# Editing a nanobody against molybdopterin synthase

The starting design is a nanobody that sits against the catalytic subunit of Bacillus subtilis molybdopterin synthase, using its framework as well as its three CDR loops.

Target: MERFEITKTPINTENIIKKVEKREAGAITTFIGTVREWTNGKRTVRLEYEAYEPMAVQMLAQIGAEIEEKWEGASAAITHRIGVLDIGEAAVVIAVSSPHRKAAYEANEYAIERIKQIVPIWKKEIWEDGEQWIGDQLETTAYPNGKPDLSEGEQHD

Starting nanobody: EVQLVESGGGLVQPGGSLTLSCAASGFTSIPEAMAWYRQAPGKKRELVAGIRDDGRAFYMDSVKGRFTISRDNAKNSVYLQMNSLRAEDTAVYYCAAFGEYSSKLDLYWGQGTLVTVSS

In silico complex, binder last:
Amino acid sequence: MERFEITKTPINTENIIKKVEKREAGAITTFIGTVREWTNGKRTVRLEYEAYEPMAVQMLAQIGAEIEEKWEGASAAITHRIGVLDIGEAAVVIAVSSPHRKAAYEANEYAIERIKQIVPIWKKEIWEDGEQWIGDQLETTAYPNGKPDLSEGEQHD
Amino acid sequence: EVQLVESGGGLVQPGGSLTLSCAASGFTSIPEAMAWYRQAPGKKRELVAGIRDDGRAFYMDSVKGRFTISRDNAKNSVYLQMNSLRAEDTAVYYCAAFGEYSSKLDLYWGQGTLVTVSS
């Protein structure tokens, strides 16, 4: 089973949890990042996530290694969905097992924050009025201040 | 053999600017993606900005509007223009490239270049 993956299909949370089951685990924590309906007074119709998949998978695996180093006995599995997601769908599922429940919580929080720091995943928000402008507006030839960063939508869960 | 060679690091005052360069060689074709990561003293390495072979770029929130990544596919090089530098930007900056060598697609790293922002 691949513990760290990018998928274009709906995430099966039970399968993610199974990837971290082991005899030594006294706790499993699960984080599910879902698509919200309301952001900054605008109604989100859907989100589109993009990633550079092979690089993203390697960076997810590095987070797993960081967790094993920081919390002895902990194990993580991370699946992030890309493509077009509707309201309420899971964009990311993180499962962490550990001998102790405090470590399972701490490592799970660490995982989601590290994803935002090193994994090349970004998102576009699509609103009721049909505009698509977050994320795709950052061009290599643009001014340093490019498109205003009002949505803060890139590289977020 | 794949090589990534960074240059352009140095000492600069807060509010100043620097341009980092990274020249890639040894790939079968241009890398599919190139990126800059950084590692501050006592911290884990983090992504700064990345750019795909089609020119699409992405940035960490903390550097948006201050940093610009670009690439020159003819020279197989990636650049990071850093403006409005702050003390918290002090780090070793690493070039990374995701590309093919000997029919294997993999992630390669440079040796890093030090950027110090201090008054």

Residues are numbered sequentially along each chain, not by an antibody scheme. All structures and changes in binding here are computed, and none has been confirmed by measurement.

In the binder's framework, Y37 lies against target M55, M59 and I118, while R45 and L47 hydrogen-bond through their backbones to target R114 and Q117. The binder's E32, A33 and F98 gather around target Y52. In CDR2, R56 forms a salt bridge with target E50, and F58 rests on target P120 and W122. This design is the first baseline, the best so far, on which edits are made.

## A57→P

Q: Is predicted binding up, down or flat after A57→P?

A: Flat. In CDR2, alanine only grazes target L138, while proline rests against it and target E152. The pose shifts, and binder R52 replaces R56 as the partner of target E50. These exchanges may cancel out. The baseline stays.

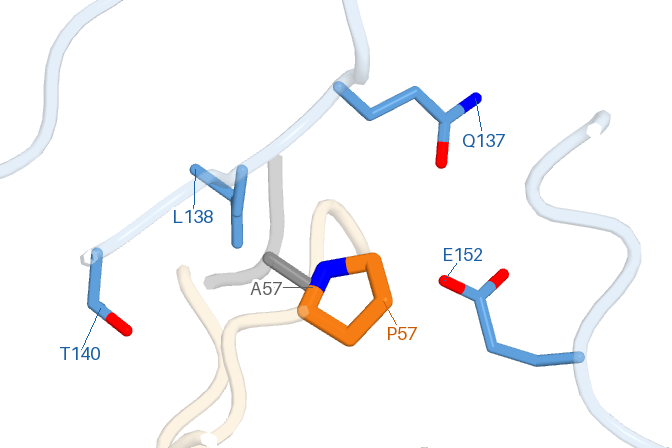
A57→P near target L138 and E152, with the old side chain gray, the new one orange and target residues blue. The close-ups each come from a single predicted structure, whose polar contacts are dashed; the text counts only contacts that most of the models share.

## A33→V + A57→P + F58→K

Q: Which is predicted to bind more tightly, the baseline or A33→V + A57→P + F58→K?

A: The mutant, by a wide margin. In CDR1, valine keeps alanine's contact with target Y52 and also reaches target M55, plausibly filling a hydrophobic gap. In CDR2, proline makes no lasting contact, and lysine keeps phenylalanine's contact with target W122 but leaves target P120. The pose shifts, and no single edit can take the credit. All three carry forward.

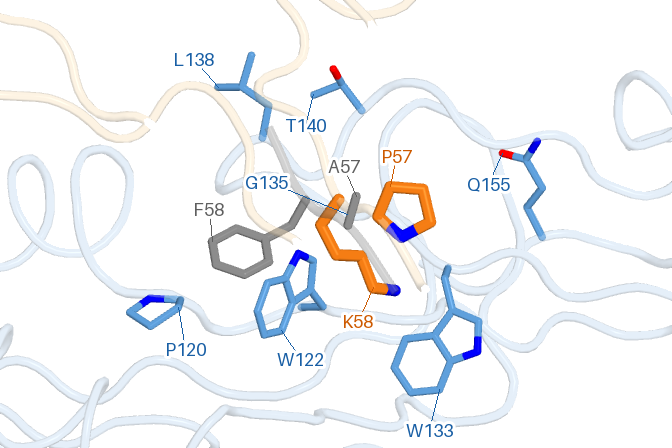
F58→K and A57→P, with target P120, W122, W133 and L138.

## F98→A

Q: What would you expect from F98→A?

A: A predicted improvement. In the baseline, this CDR3 phenylalanine touches target P54 and M55, whereas alanine meets target Y52 and M55. Removing the ring may let the binder settle more snugly, since its V33 and R52 both gain contact with target W122. This mutant becomes the baseline.

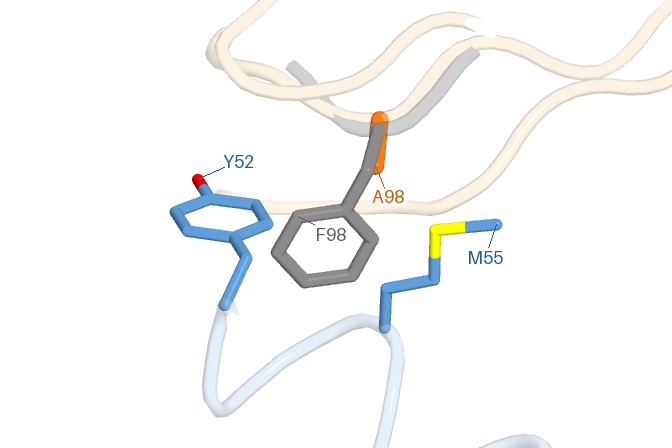
F98→A beside target Y52 and M55, with the old binder laid onto the new pose.

## K58→W + A98→I

Q: Does K58→W + A98→I improve predicted binding?

A: No, it is far worse. In the baseline, K58 hydrogen-bonds to the backbone of target I121, and A98 fits against target Y52 and M55. The mutant cannot be placed reliably, so its contacts are unknown. Extra bulk at either site could be responsible, and both edits are dropped.

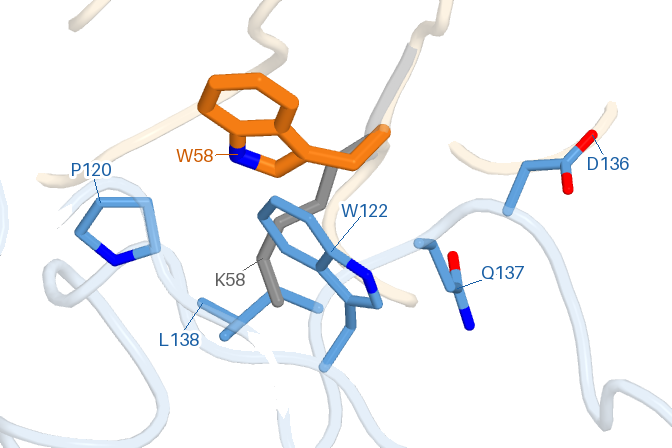
K58→W near target P120, W122 and D136, with the old binder laid onto the new pose.

## E32→D

Q: Is E32→D neutral for predicted binding?

A: Not quite: it is slightly detrimental. Both acids touch target Y52 from CDR1, but the shorter one comes with a shifted pose. Binder R52 loses its salt bridge to target E50, which a new one between binder K64 and target E154 may not fully repay. E32 stays.

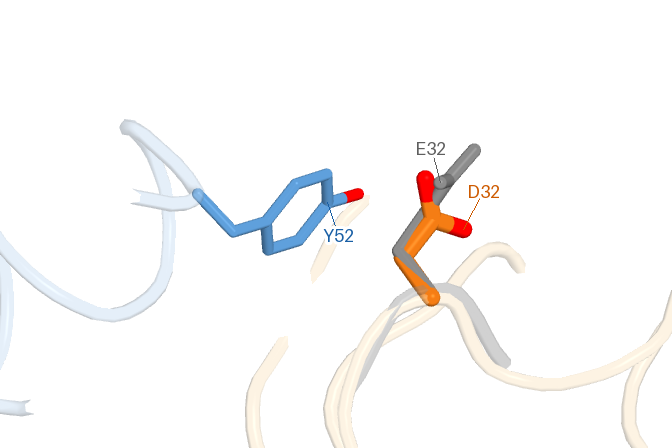
E32→D beside target Y52.

## V33→M

Q: Does V33→M send predicted binding up, down or nowhere?

A: Down. Valine touches target Y52, M55 and W122. Methionine keeps the first, loses the other two and picks up target P54 as the binder moves. A compact, branched side chain seems to fit this junction better than a long one, so V33 stays.

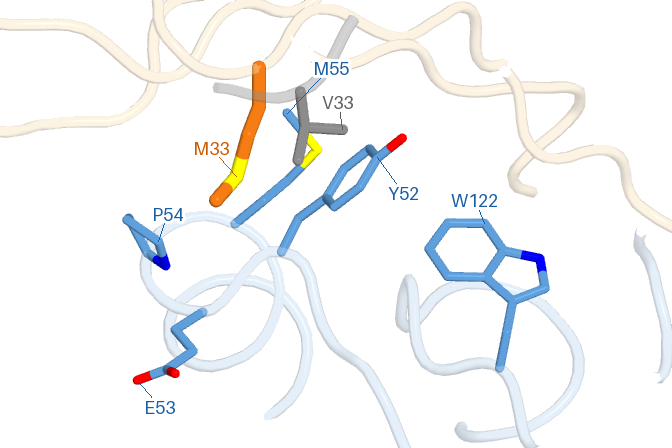
V33→M among target Y52, P54, M55 and W122.

## R52→M + R56→F

Q: Between R52→M + R56→F and the baseline, which has the tighter modelled binding?

A: The baseline, by far. Both CDR2 arginines form salt bridges with target E50 and lean on target W122. Their hydrophobic replacements still touch that tryptophan but cannot pair with the acid. Lost charge pairing is the likely cost, even though binder K58 finds a new salt bridge with target D136. Neither edit is kept.

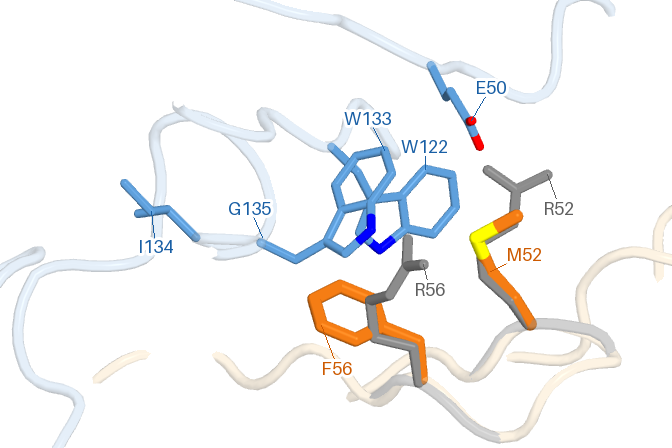
R52→M and R56→F near target E50, W122 and W133, with the old binder laid onto the new pose.

## K58→L

Q: If you tried K58→L, what would you anticipate?

A: A large predicted decline. Leucine touches target P120, W122, G135 and D136, but its side chain cannot donate lysine's hydrogen bond to the backbone of target I121. The pose shifts, and binder R52 loses its salt bridge with target E50. This site appears to need more than hydrophobic contact. K58 stays.

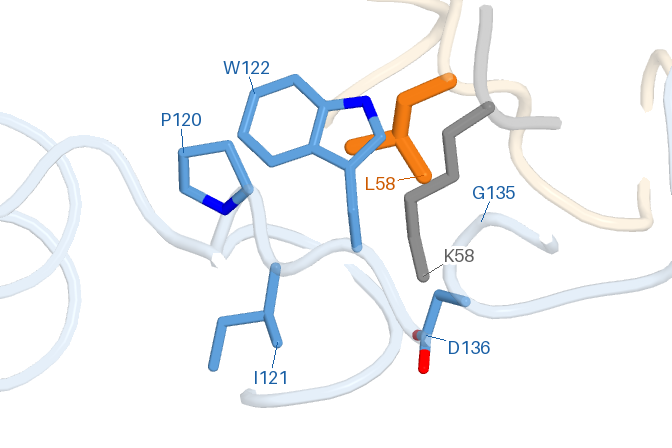
K58→L among target P120, I121, W122 and D136.

## L105→M

Q: Quick question: is L105→M predicted to bind better?

A: No, about the same. In CDR3, methionine keeps leucine's contact with target P54 and adds target Y52, while binder K58 loses some contact with target I121. One hydrophobic side chain seems about as good as the other, and the baseline stands.

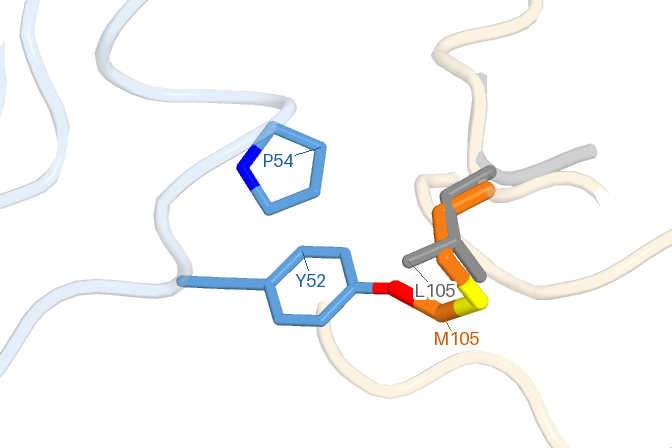
L105→M beside target Y52 and P54.

## V33→A + K58→R + L105→T

Q: Is V33→A + K58→R + L105→T a neutral change?

A: Yes, it is predicted to be neutral. Alanine keeps target Y52 but loses target M55 and W122. Arginine trades lysine's hydrogen bond for a salt bridge with target E50 and lies against target W122 and W133. Threonine, like leucine, touches target P54. Gains may be masking losses, so the edits need not be neutral individually. None carries forward.

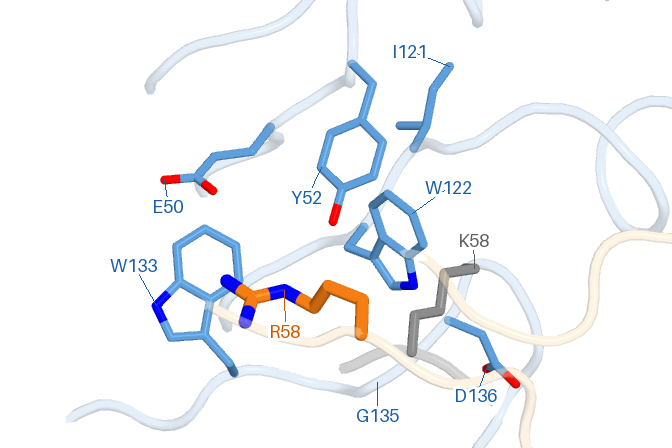
K58→R with target E50, I121, W122 and W133.

## E32→D + D53→S

Q: Up, down or flat: where does predicted binding go with E32→D + D53→S?

A: Slightly down. Binder position 32 loses its hold on target Y52, while position 53 in CDR2 has no stable contact before or after. As with E32→D alone, the pose shifts and binder R52 loses its salt bridge to target E50, a possible shared cause. The baseline is unchanged.

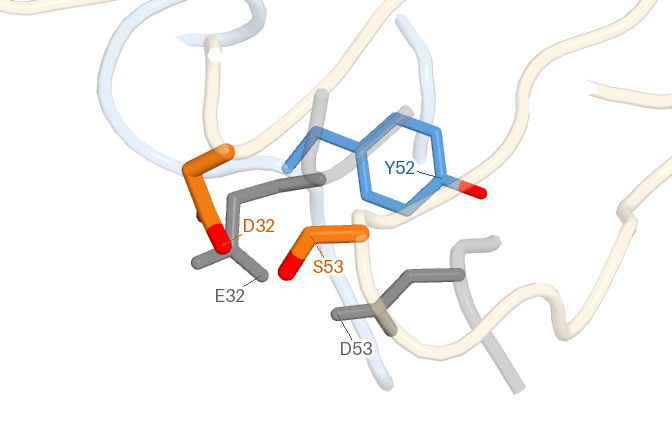
E32→D and D53→S, with target Y52.

## P31→A + L105→S

Q: Compare P31→A + L105→S with the baseline: which is expected to bind more tightly?

A: The mutant. Serine keeps leucine's contact with target P54 and adds a hydrogen bond to target Y52, a natural role for a small polar residue. That bond may explain the gain. Binder position 31 has no lasting contact either way, but removing proline could relax CDR1, so the credit cannot be divided. Both edits join the baseline.

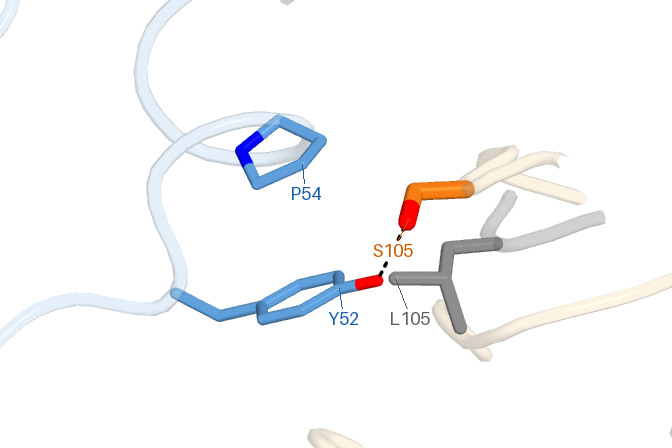
L105→S beside target Y52 and P54.

## R56→V

Q: What outcome would you anticipate from R56→V?

A: A steep predicted decline. The arginine pairs with target E50, lies against target W122 and W133, and makes a backbone hydrogen bond to target W122. Valine merely brushes target Y52, and in the shifted pose binder R52 loses its salt bridge too. Both length and charge probably matter here. R56 stays.

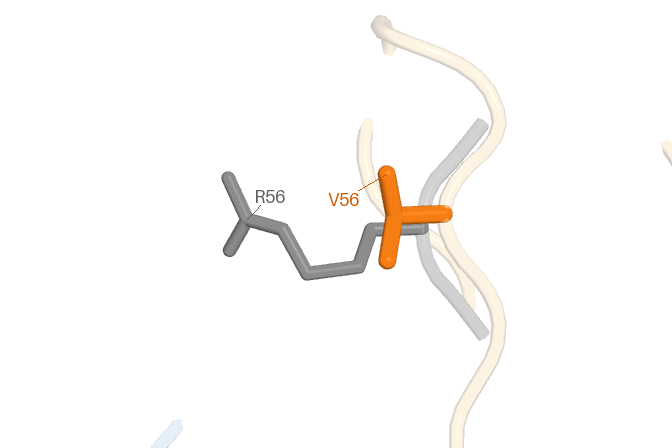
R56→V, with the old binder laid onto the new pose and no target residue close enough to draw.

## E100→F

Q: Does E100→F strengthen modelled binding?

A: No, it weakens it. Either side chain at this CDR3 position only skims target Y52. Elsewhere, binder R56 loses packing against target W122 and binder K44 gains a salt bridge with target E69, but the contacts do not clearly explain the result. E100 stays.

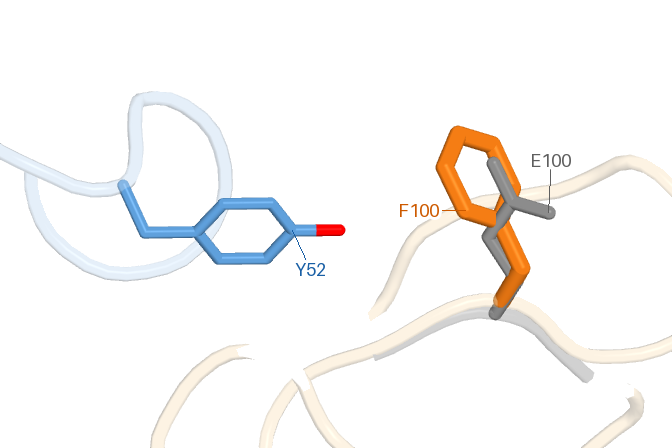
E100→F near target Y52.

## P31→A + A33→V + A57→P + F58→K + F98→A + L105→S

These edits together give the best design of the run. Its predicted binding is far better than the starting design's, and its interface is modelled with confidence.

Final nanobody: EVQLVESGGGLVQPGGSLTLSCAASGFTSIAEVMAWYRQAPGKKRELVAGIRDDGRPKYMDSVKGRFTISRDNAKNSVYLQMNSLRAEDTAVYYCAAAGEYSSKSDLYWGQGTLVTVSS

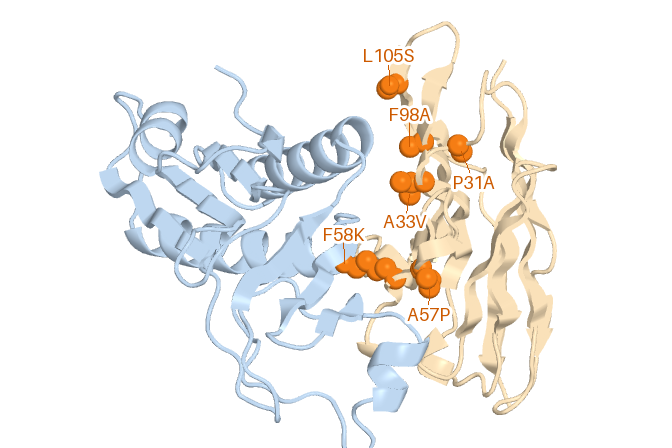
The final complex, with the target pale blue, the binder pale orange and side chains that differ from the start as orange spheres.

## What this target wants

The predictions favor long, positively charged side chains in CDR2. Binder R52 and R56 pair with target E50 while lying against target W122, and binder K58 hydrogen-bonds to the backbone of target I121. Arginine at binder position 58 is tolerated, at least alongside other edits.

Around target Y52, P54 and M55, they favor compact binder residues: valine at 33, alanine at 98 and serine at 105, the last tested only together with P31→A. Glutamate has a slight edge over aspartate at 32. The binder's Y37, R45 and L47 hold the target's helices in both the starting and final designs, though no edit tests them.

The predictions argue against hydrophobic replacements for the positive CDR2 residues above all, and also against methionine at binder position 33 or phenylalanine at 98 or 100.